The target is the outer membrane lipoprotein carrier protein LolA from a candidate division WOR-3 bacterium.

Target sequence: MIFILLLLNQIDSTLLANLKEKPFKTEFVEVVQYKEMKTQDTFRGNLTRKGSNIKMEVVYPSKETYLIRNDTLFVISQGKVTSYPLEEDALKLLNFQFLSDTINYELKVSEDTLYLKSKKESLFLMAKLVIQKGIPEILSIEDEEKILKFSFKKWKFYE

Starting binder sequence: MRKKLTEKQKEKIRELAKKMGISKEQAEGLIDAIETDSGSIFKWAAKFYAKILYKAVKEDEEEEQ

Modelled complex:
Amino acid sequence: MIFILLLLNQIDSTLLANLKEKPFKTEFVEVVQYKEMKTQDTFRGNLTRKGSNIKMEVVYPSKETYLIRNDTLFVISQGKVTSYPLEEDALKLLNFQFLSDTINYELKVSEDTLYLKSKKESLFLMAKLVIQKGIPEILSIEDEEKILKFSFKKWKFYE
Amino acid sequence: MRKKLTEKQKEKIRELAKKMGISKEQAEGLIDAIETDSGSIFKWAAKFYAKILYKAVKEDEEEEQ
């Protein structure tokens, strides 16, 4: 407990604040590893945040846009729009708000990695955020069926 | 991976979603999420409600059997 708090204090607090609060743009590659199969799905695109709006623009394997406004996810694909409600934990994970919620989440730091587990029933078994050279490099999310791994490049934070 | 829903099951999902305060538009999205096995993190994040609704429909069917 105390060691984890000291490690959190050693992480660049400016980066954590930027990740939680500032508009940003980054490029990503997402690899989805299915635990039951030896195959993977790969997606590439851009992740953008402006205010409370998050947009993921997938360009490979096909063009899809994912837009979060408030607690609703909109998926735009081939001229069709579908909406989904988002549960609070999912919203906090996708908006990096879990970084400031020690009531609902257990955070552990080991080397350059933040490990996250929910204290209650959750979409995921564990999440990991790897920070290298002051930037987020990898976000990995695991549930019972699969592991979703994002690799990020070309971060830009805006005022 | 995919779960095909009958029209009766879809209608029951719509009824349960209404009781949960989920809009009709969002209920259609949850039905789609149940039937689609998308790996995208954003569709994955929407599956929480889909899992609850699917489980409730299956439990109701077991009681009818």

Every structure and binding outcome here is a prediction, computed rather than measured.

The first candidate made two changes in the binder's third helix, I41D and A45F, and the predicted effect was neutral. Neither it nor the starting design settled into a reliable pose on LolA, so there were no contacts to compare. The starting design remained the running best.

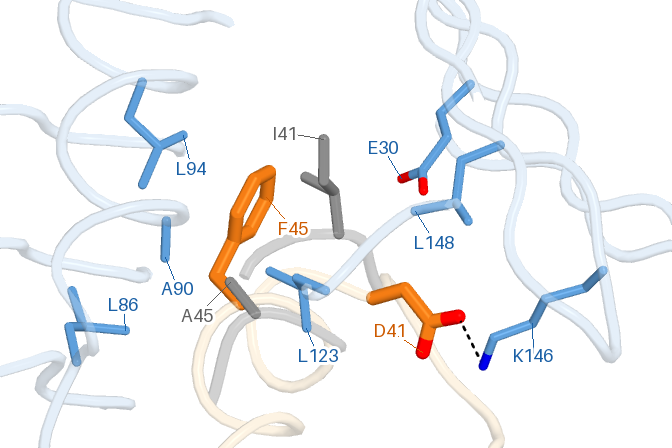
I41D and A45F near target Glu30, Leu94 and Leu148, with old side chains in gray, new ones in orange and target residues in blue. These views use one predicted model apiece and draw its polar contacts as dashes; the text goes by what most predictions agree on, which may be fewer bonds.

L30W, in the second helix, was predicted to be harmful. Tryptophan is much bulkier than leucine and may have been hard to accommodate, but with no trustworthy pose before or after, contacts could not explain the result.

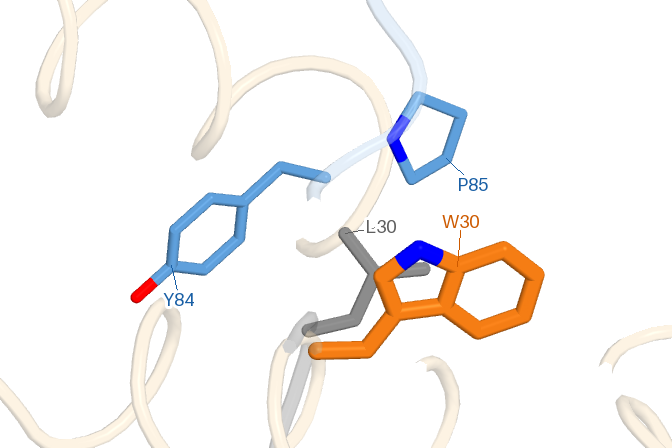
L30W beside target Tyr84 and Pro85.

Combining E25D in the second helix, D37E in the following loop and F48W in the third helix left predicted affinity about where it was. These changes kept the two acidic side chains acidic and the aromatic one aromatic, and the binder still had no well-defined placement.

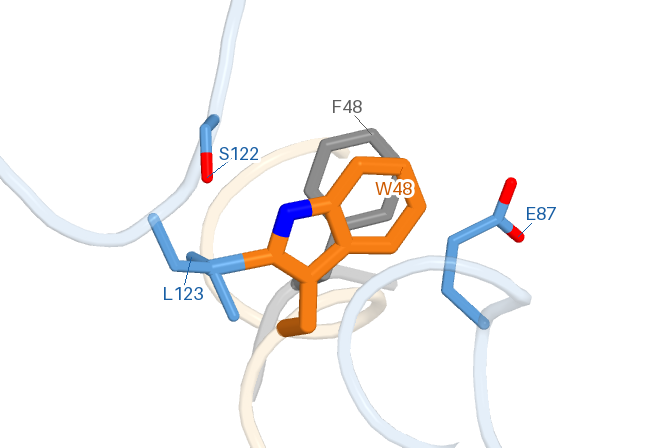
F48W with target Glu87, Ser122 and Leu123.

With I22R, in the loop before the second helix, the modelled interface improved. A credible pose appeared, in which binder Arg22 formed a salt bridge with target Asp71 and lay against target Pro85. Arginine offers both a long stem for packing and a charged tip, so it probably supplied an anchor that isoleucine could not. This became the running best.

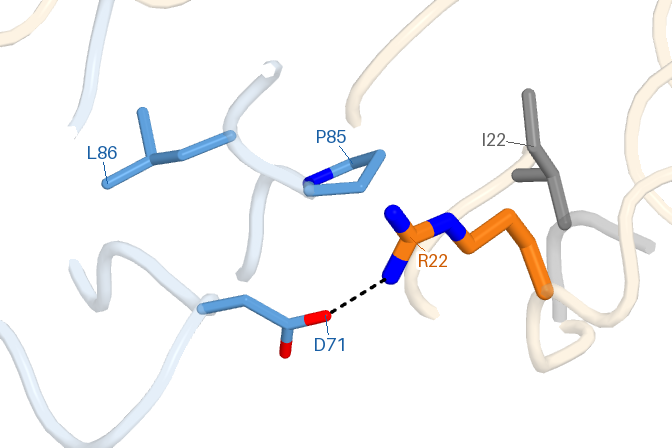
I22R with target Asp71, Pro85 and Leu86.

The next candidate changed the start of the third helix and the loop before it with S40G, I41P and F42V, which together were predicted to be harmless. The contacts nevertheless shifted considerably. Binder Ile41 had made a backbone hydrogen bond to target Glu30 and touched target Leu93, Leu94, Ile141, Leu148 and Phe150. Proline, which has no backbone NH to donate, sat instead against target Phe43, Met56, Val58 and Tyr66.

Binder Val42 reached only part of the hydrophobic patch that Phe42 had covered, and Gly40 merely grazed the target. Binder Trp44 lost contacts with target Leu93, Phe124 and Asp143, while binder Lys51 gained a salt bridge to target Glu145. Gains and losses may have cancelled, and the changes were not kept.

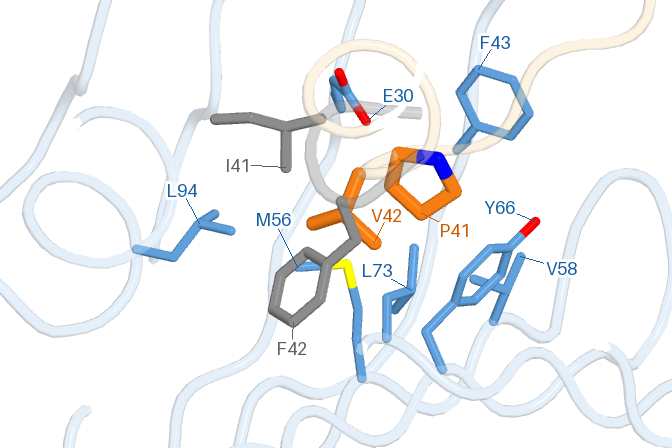
I41P and F42V among target Glu30, Phe43, Met56, Tyr66 and Leu94.

Predicted affinity fell with F42M and A46G, both in the third helix, and the pose became uncertain. Binder Phe42 had nestled among target Leu47, Ile54, Met56, Tyr66, Ile68, Leu73 and Leu94, while binder Ala46 had rested on target Tyr84. Since valine had been tolerated at 42 in another combination, losing the ring need not have been the cause. Glycine may have loosened the helix as well as removing a small contact.

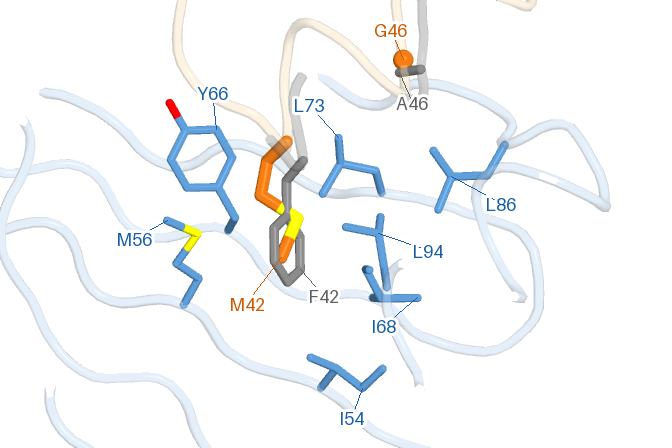
F42M and A46G with target Ile54, Met56, Tyr66, Leu73 and Leu86.

R22K, A45G and Y49I together were predicted to destabilize the complex. Binder Arg22 had paired with target Asp71, Ala45 had touched target Ala90 and Leu94, and Tyr49 had lain along target Pro85, Leu86 and Glu87. No dependable pose survived. Lysine kept the charge but lacked arginine's broad hydrogen-bonding tip, and the other two changes removed packing surface, so any of the three could have contributed.

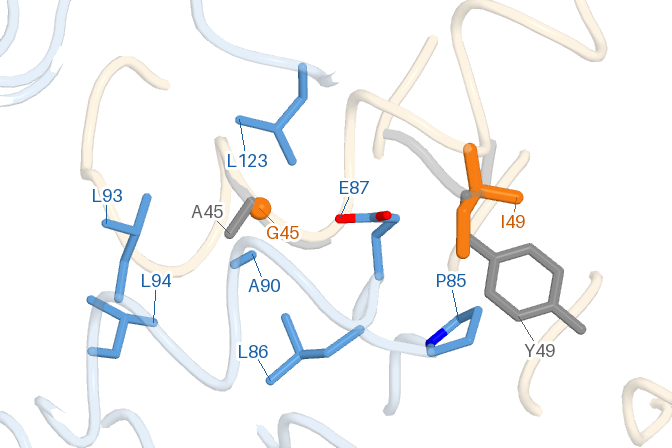
A45G and Y49I near target Pro85, Leu86, Glu87, Ala90 and Leu94.

For A46L alone, the predicted effect was negative. Binder Ala46 had fitted against target Tyr84 with just a methyl group, and with leucine the binder could no longer be placed reliably. The likely reason was that the third helix passed too close to the target here to admit a large side chain.

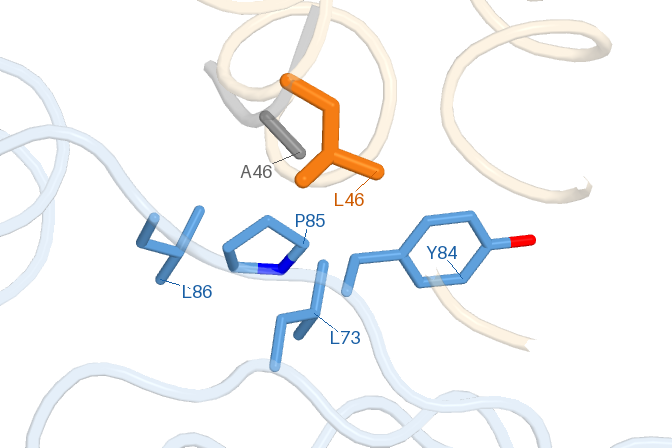
A46L with target Leu73, Tyr84, Pro85 and Leu86.

A candidate carrying S40H, K43R and F48Y was predicted to be helpful. In the loop, binder Ser40 had touched only target Tyr66, whereas histidine also reached target Phe43 and Met56 and hydrogen-bonded to target Glu30. Binder Arg43 kept the hydrogen bond that lysine had made to target Tyr84, added a salt bridge to target Glu64, and both packed against and hydrogen-bonded to target Tyr66.

Binder Tyr48 stayed against target Glu87 and Leu123 but lost touch with Ser122. Nearby, binder Gly39 gained a backbone hydrogen bond to target Tyr34, and binder Ile41 traded packing on target Ile141 for packing on Glu30. The richer polar network was a plausible source of the gain, although no single change was isolated. All three entered the running best.

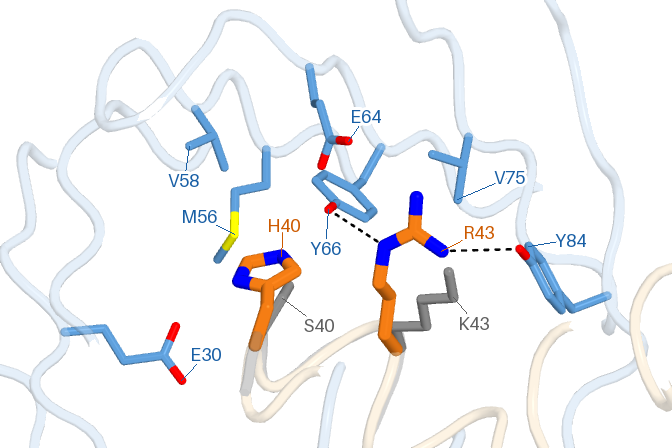
S40H and K43R with target Glu30, Met56, Glu64, Tyr66 and Tyr84.

I41V made no appreciable difference to the modelled interface. Valine preserved the backbone hydrogen bond to target Glu30 and the packing against target Leu94, Leu148 and Phe150, although binder Ala45 slipped away from Leu94. Isoleucine's extra carbon seemed dispensable, but the running best retained it.

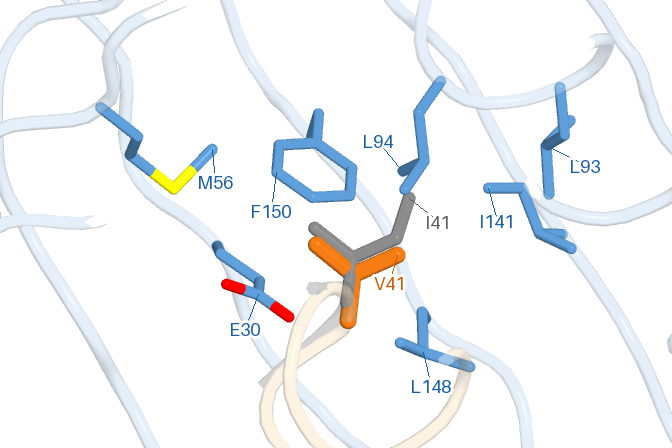
I41V with target Glu30, Leu94, Leu148 and Phe150.

Predicted affinity fell sharply with G29K. Binder Gly29, in the second helix, had only skimmed target Thr82, Ser83 and Tyr84, and lysine left the complex without a convincing pose. Such light contact probably concealed a tight fit, with the absence of a side chain letting the helix approach the target's strand.

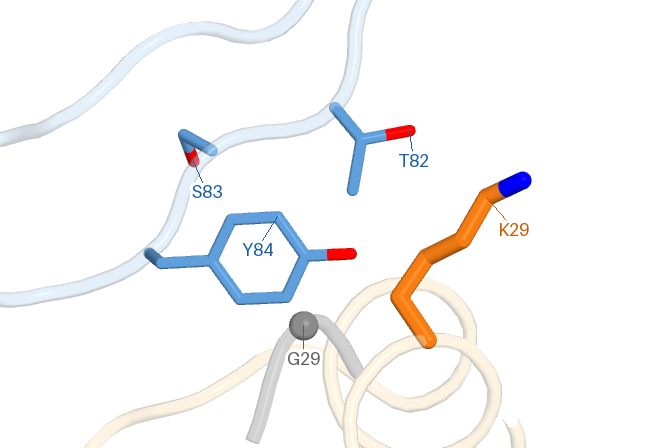
G29K beside target Thr82, Ser83 and Tyr84.

Three changes along the second helix, Q26L, L30V and A33I, made the modelled interface deteriorate markedly. Binder Leu26 still touched target Pro85 but could not replace the glutamine's hydrogen bond to target Thr72. Binder Val30 left Pro85 and barely reached target Tyr84, while Ile33 packed against Tyr84 as alanine had.

The damage spread further. Binder Arg22 lost both target Asp71 and Pro85, binder Phe42 lost target Ile54, and binder Lys47 came close to the like-charged target Lys146. This suggested that the binder had shifted, perhaps through the missing hydrogen bond or the extra bulk at 33.

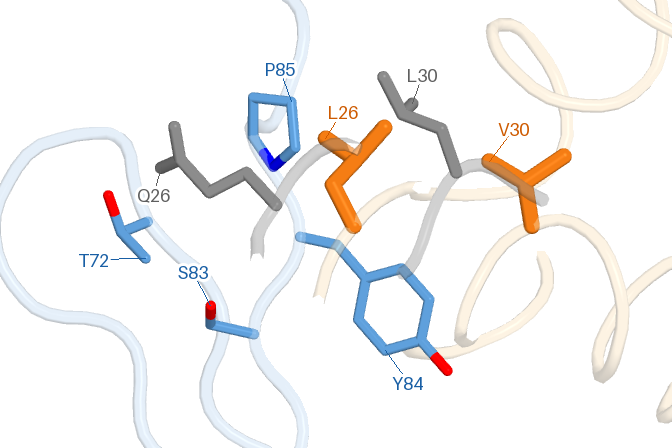
Q26L and L30V with target Thr72, Tyr84 and Pro85.

I41A with R43Y had a strongly negative predicted effect, and no reliable pose remained. Alanine offered little of the surface that binder Ile41 had presented to target Leu94, Leu148 and Phe150. Tyrosine could not reproduce binder Arg43's salt bridge with target Glu64, and was unlikely to match its hydrogen bonds to target Tyr66 and Tyr84. Either loss might have been decisive.

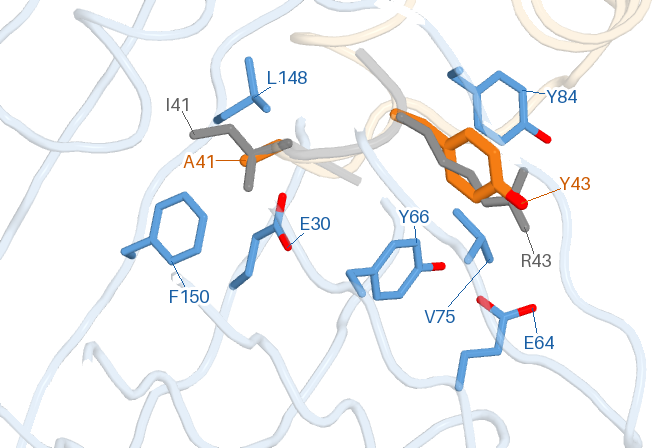
I41A and R43Y with target Glu30, Glu64, Tyr66, Tyr84 and Phe150.

The pair E25Y and F42Y was predicted to destabilize the complex severely, leaving its arrangement unresolved. Binder Glu25 had only brushed target Ser83, whereas Phe42 had sat among target Ile54, Met56, Tyr66, Ile68, Leu73 and Leu94. Pushing a hydroxyl into that largely hydrophobic pocket was the more obvious suspect, though a bulky ring at 25 could also have interfered.

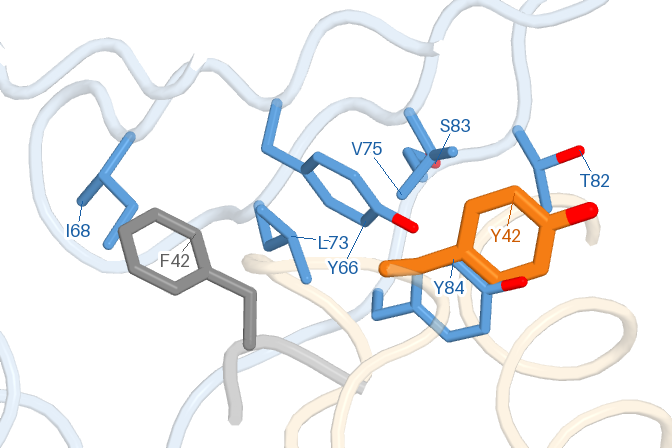
F42Y laid onto the earlier design's pose, with target Tyr66, Ile68, Leu73 and Val75.

A45V was predicted to be harmless. Binder Val45 kept alanine's contact with target Leu94 and added target Ala90, but binder Ile41 lost Leu94 and binder Phe42 lost target Ile54. The larger side chain appeared to gain packing at its neighbours' expense, and it was not carried forward.

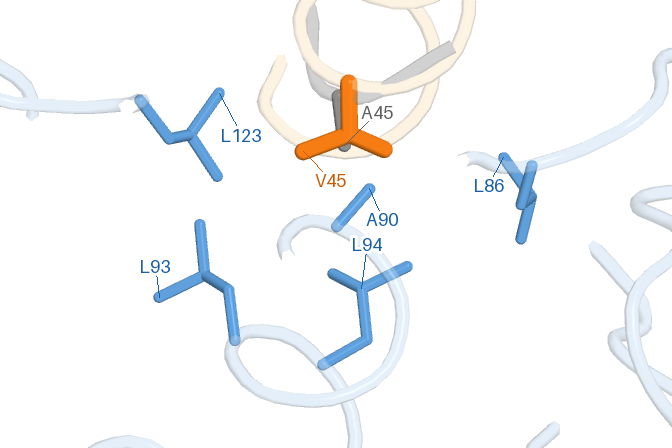
A45V with target Leu86, Ala90 and Leu94.

With I34L, in the second helix, predicted affinity rose substantially. Neither isoleucine nor leucine made a persistent contact with LolA, so the contacts did not explain the gain. Leucine generally suits a helix better and may have improved the binder's own packing, but that was conjecture. This candidate became the running best.

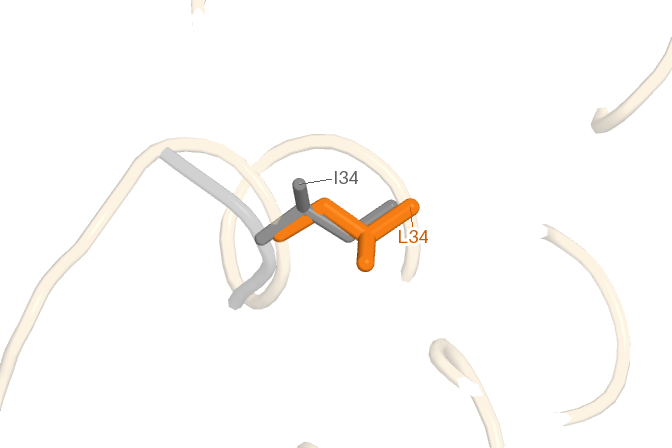
I34L, with no target residue close enough to be drawn.

L30V and I41V were then combined, and together were predicted to stabilize the complex. Binder Val30 packed against target Pro85 as leucine had. Binder Val41 held the backbone hydrogen bond to target Glu30 and the contacts with target Leu148 and Phe150, but gave up Leu93 and Leu94, and binder Trp44 lost its packing against target Asp143. With no contacts gained, the reason was unclear. I41V had earlier been neutral and L30V had belonged to an unfavorable trio, so context may have mattered. Both were kept.

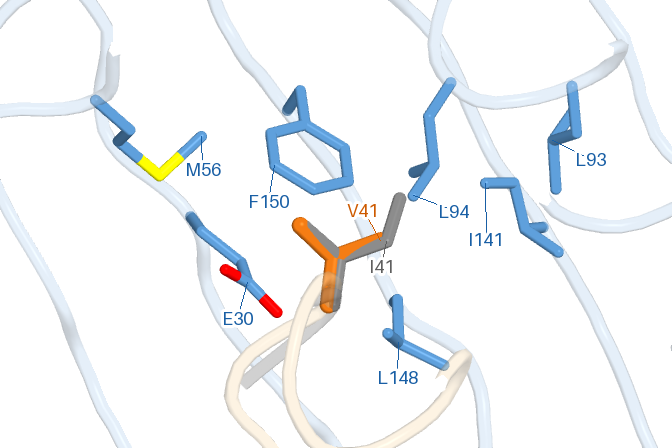
I41V with target Glu30, Leu93, Leu94, Leu148 and Phe150.

R22Q together with A33F was predicted to be very harmful, and the pose dissolved into uncertainty. Neutral glutamine could not form binder Arg22's salt bridge with target Asp71, and phenylalanine put a large ring where binder Ala33 had fitted against target Tyr84. Both explanations agreed with earlier candidates, but the two could not be separated.

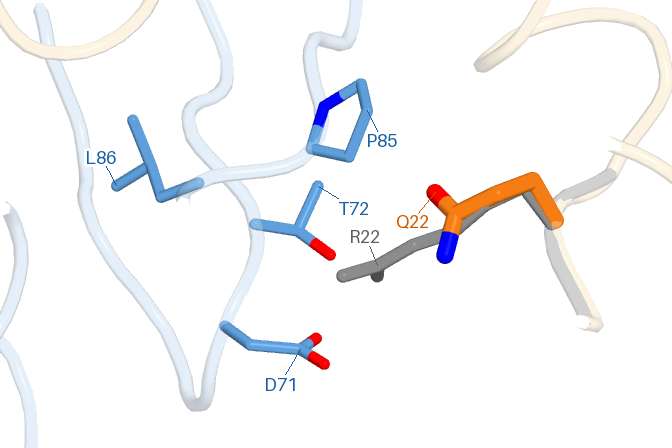
R22Q laid onto the earlier design's pose, with target Asp71, Thr72 and Pro85.

The best design overall carried I22R, L30V, I34L, S40H, I41V, K43R and F48Y. Its modelled interface was much better than that of the starting design and was predicted with confidence.

Final binder sequence: MRKKLTEKQKEKIRELAKKMGRSKEQAEGVIDALETDSGHVFRWAAKYYAKILYKAVKEDEEEEQ

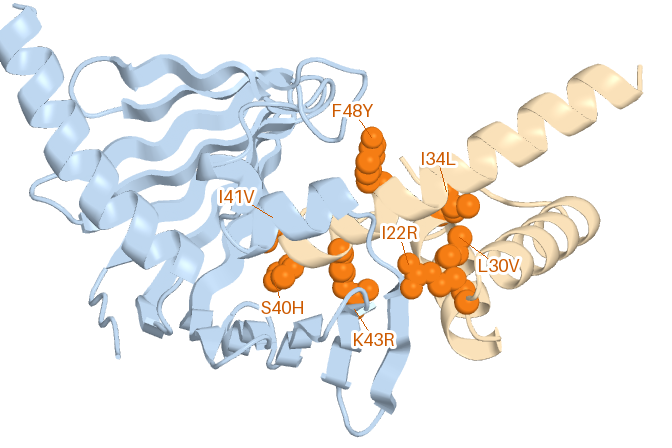
The final complex, with the target in pale blue, the binder in pale orange and side chains that differ from the start as orange spheres.

For this target, the predictions favor a hydrophobic centre on the binder's third helix. Phe42 fills the pocket around target Ile54, Met56, Ile68 and Leu73, and a branched aliphatic residue at 41 meets target Leu148 and Phe150 while its backbone bonds to Glu30. Binder Trp44 covers target Leu93, Leu123, Phe124 and Ile141 and hydrogen-bonds to Asp143. Aromatic residues at 48 and 49 lie against target Pro85 to Glu87, Ser122 and Leu123, and binder His40 packs against target Phe43, Met56 and Tyr66.

Around that centre, the models favor arginine at 22 for target Asp71 and at 43 for target Glu64, Tyr66 and Tyr84, with binder Gln26 and Asp32 hydrogen-bonding to target Thr72 and Tyr84 respectively. They also prefer a modest aliphatic residue at 30 against target Pro85, and leucine at 34, away from the interface.

The clearest thing to avoid is bulk at binder positions 29 and 46, which face the target's strand around Tyr84. Candidates that enlarged Ala33, put glycine at 45 or 46, gave Phe42 a hydroxyl or replaced either arginine were also predicted to fare worse, though always in combination with other changes.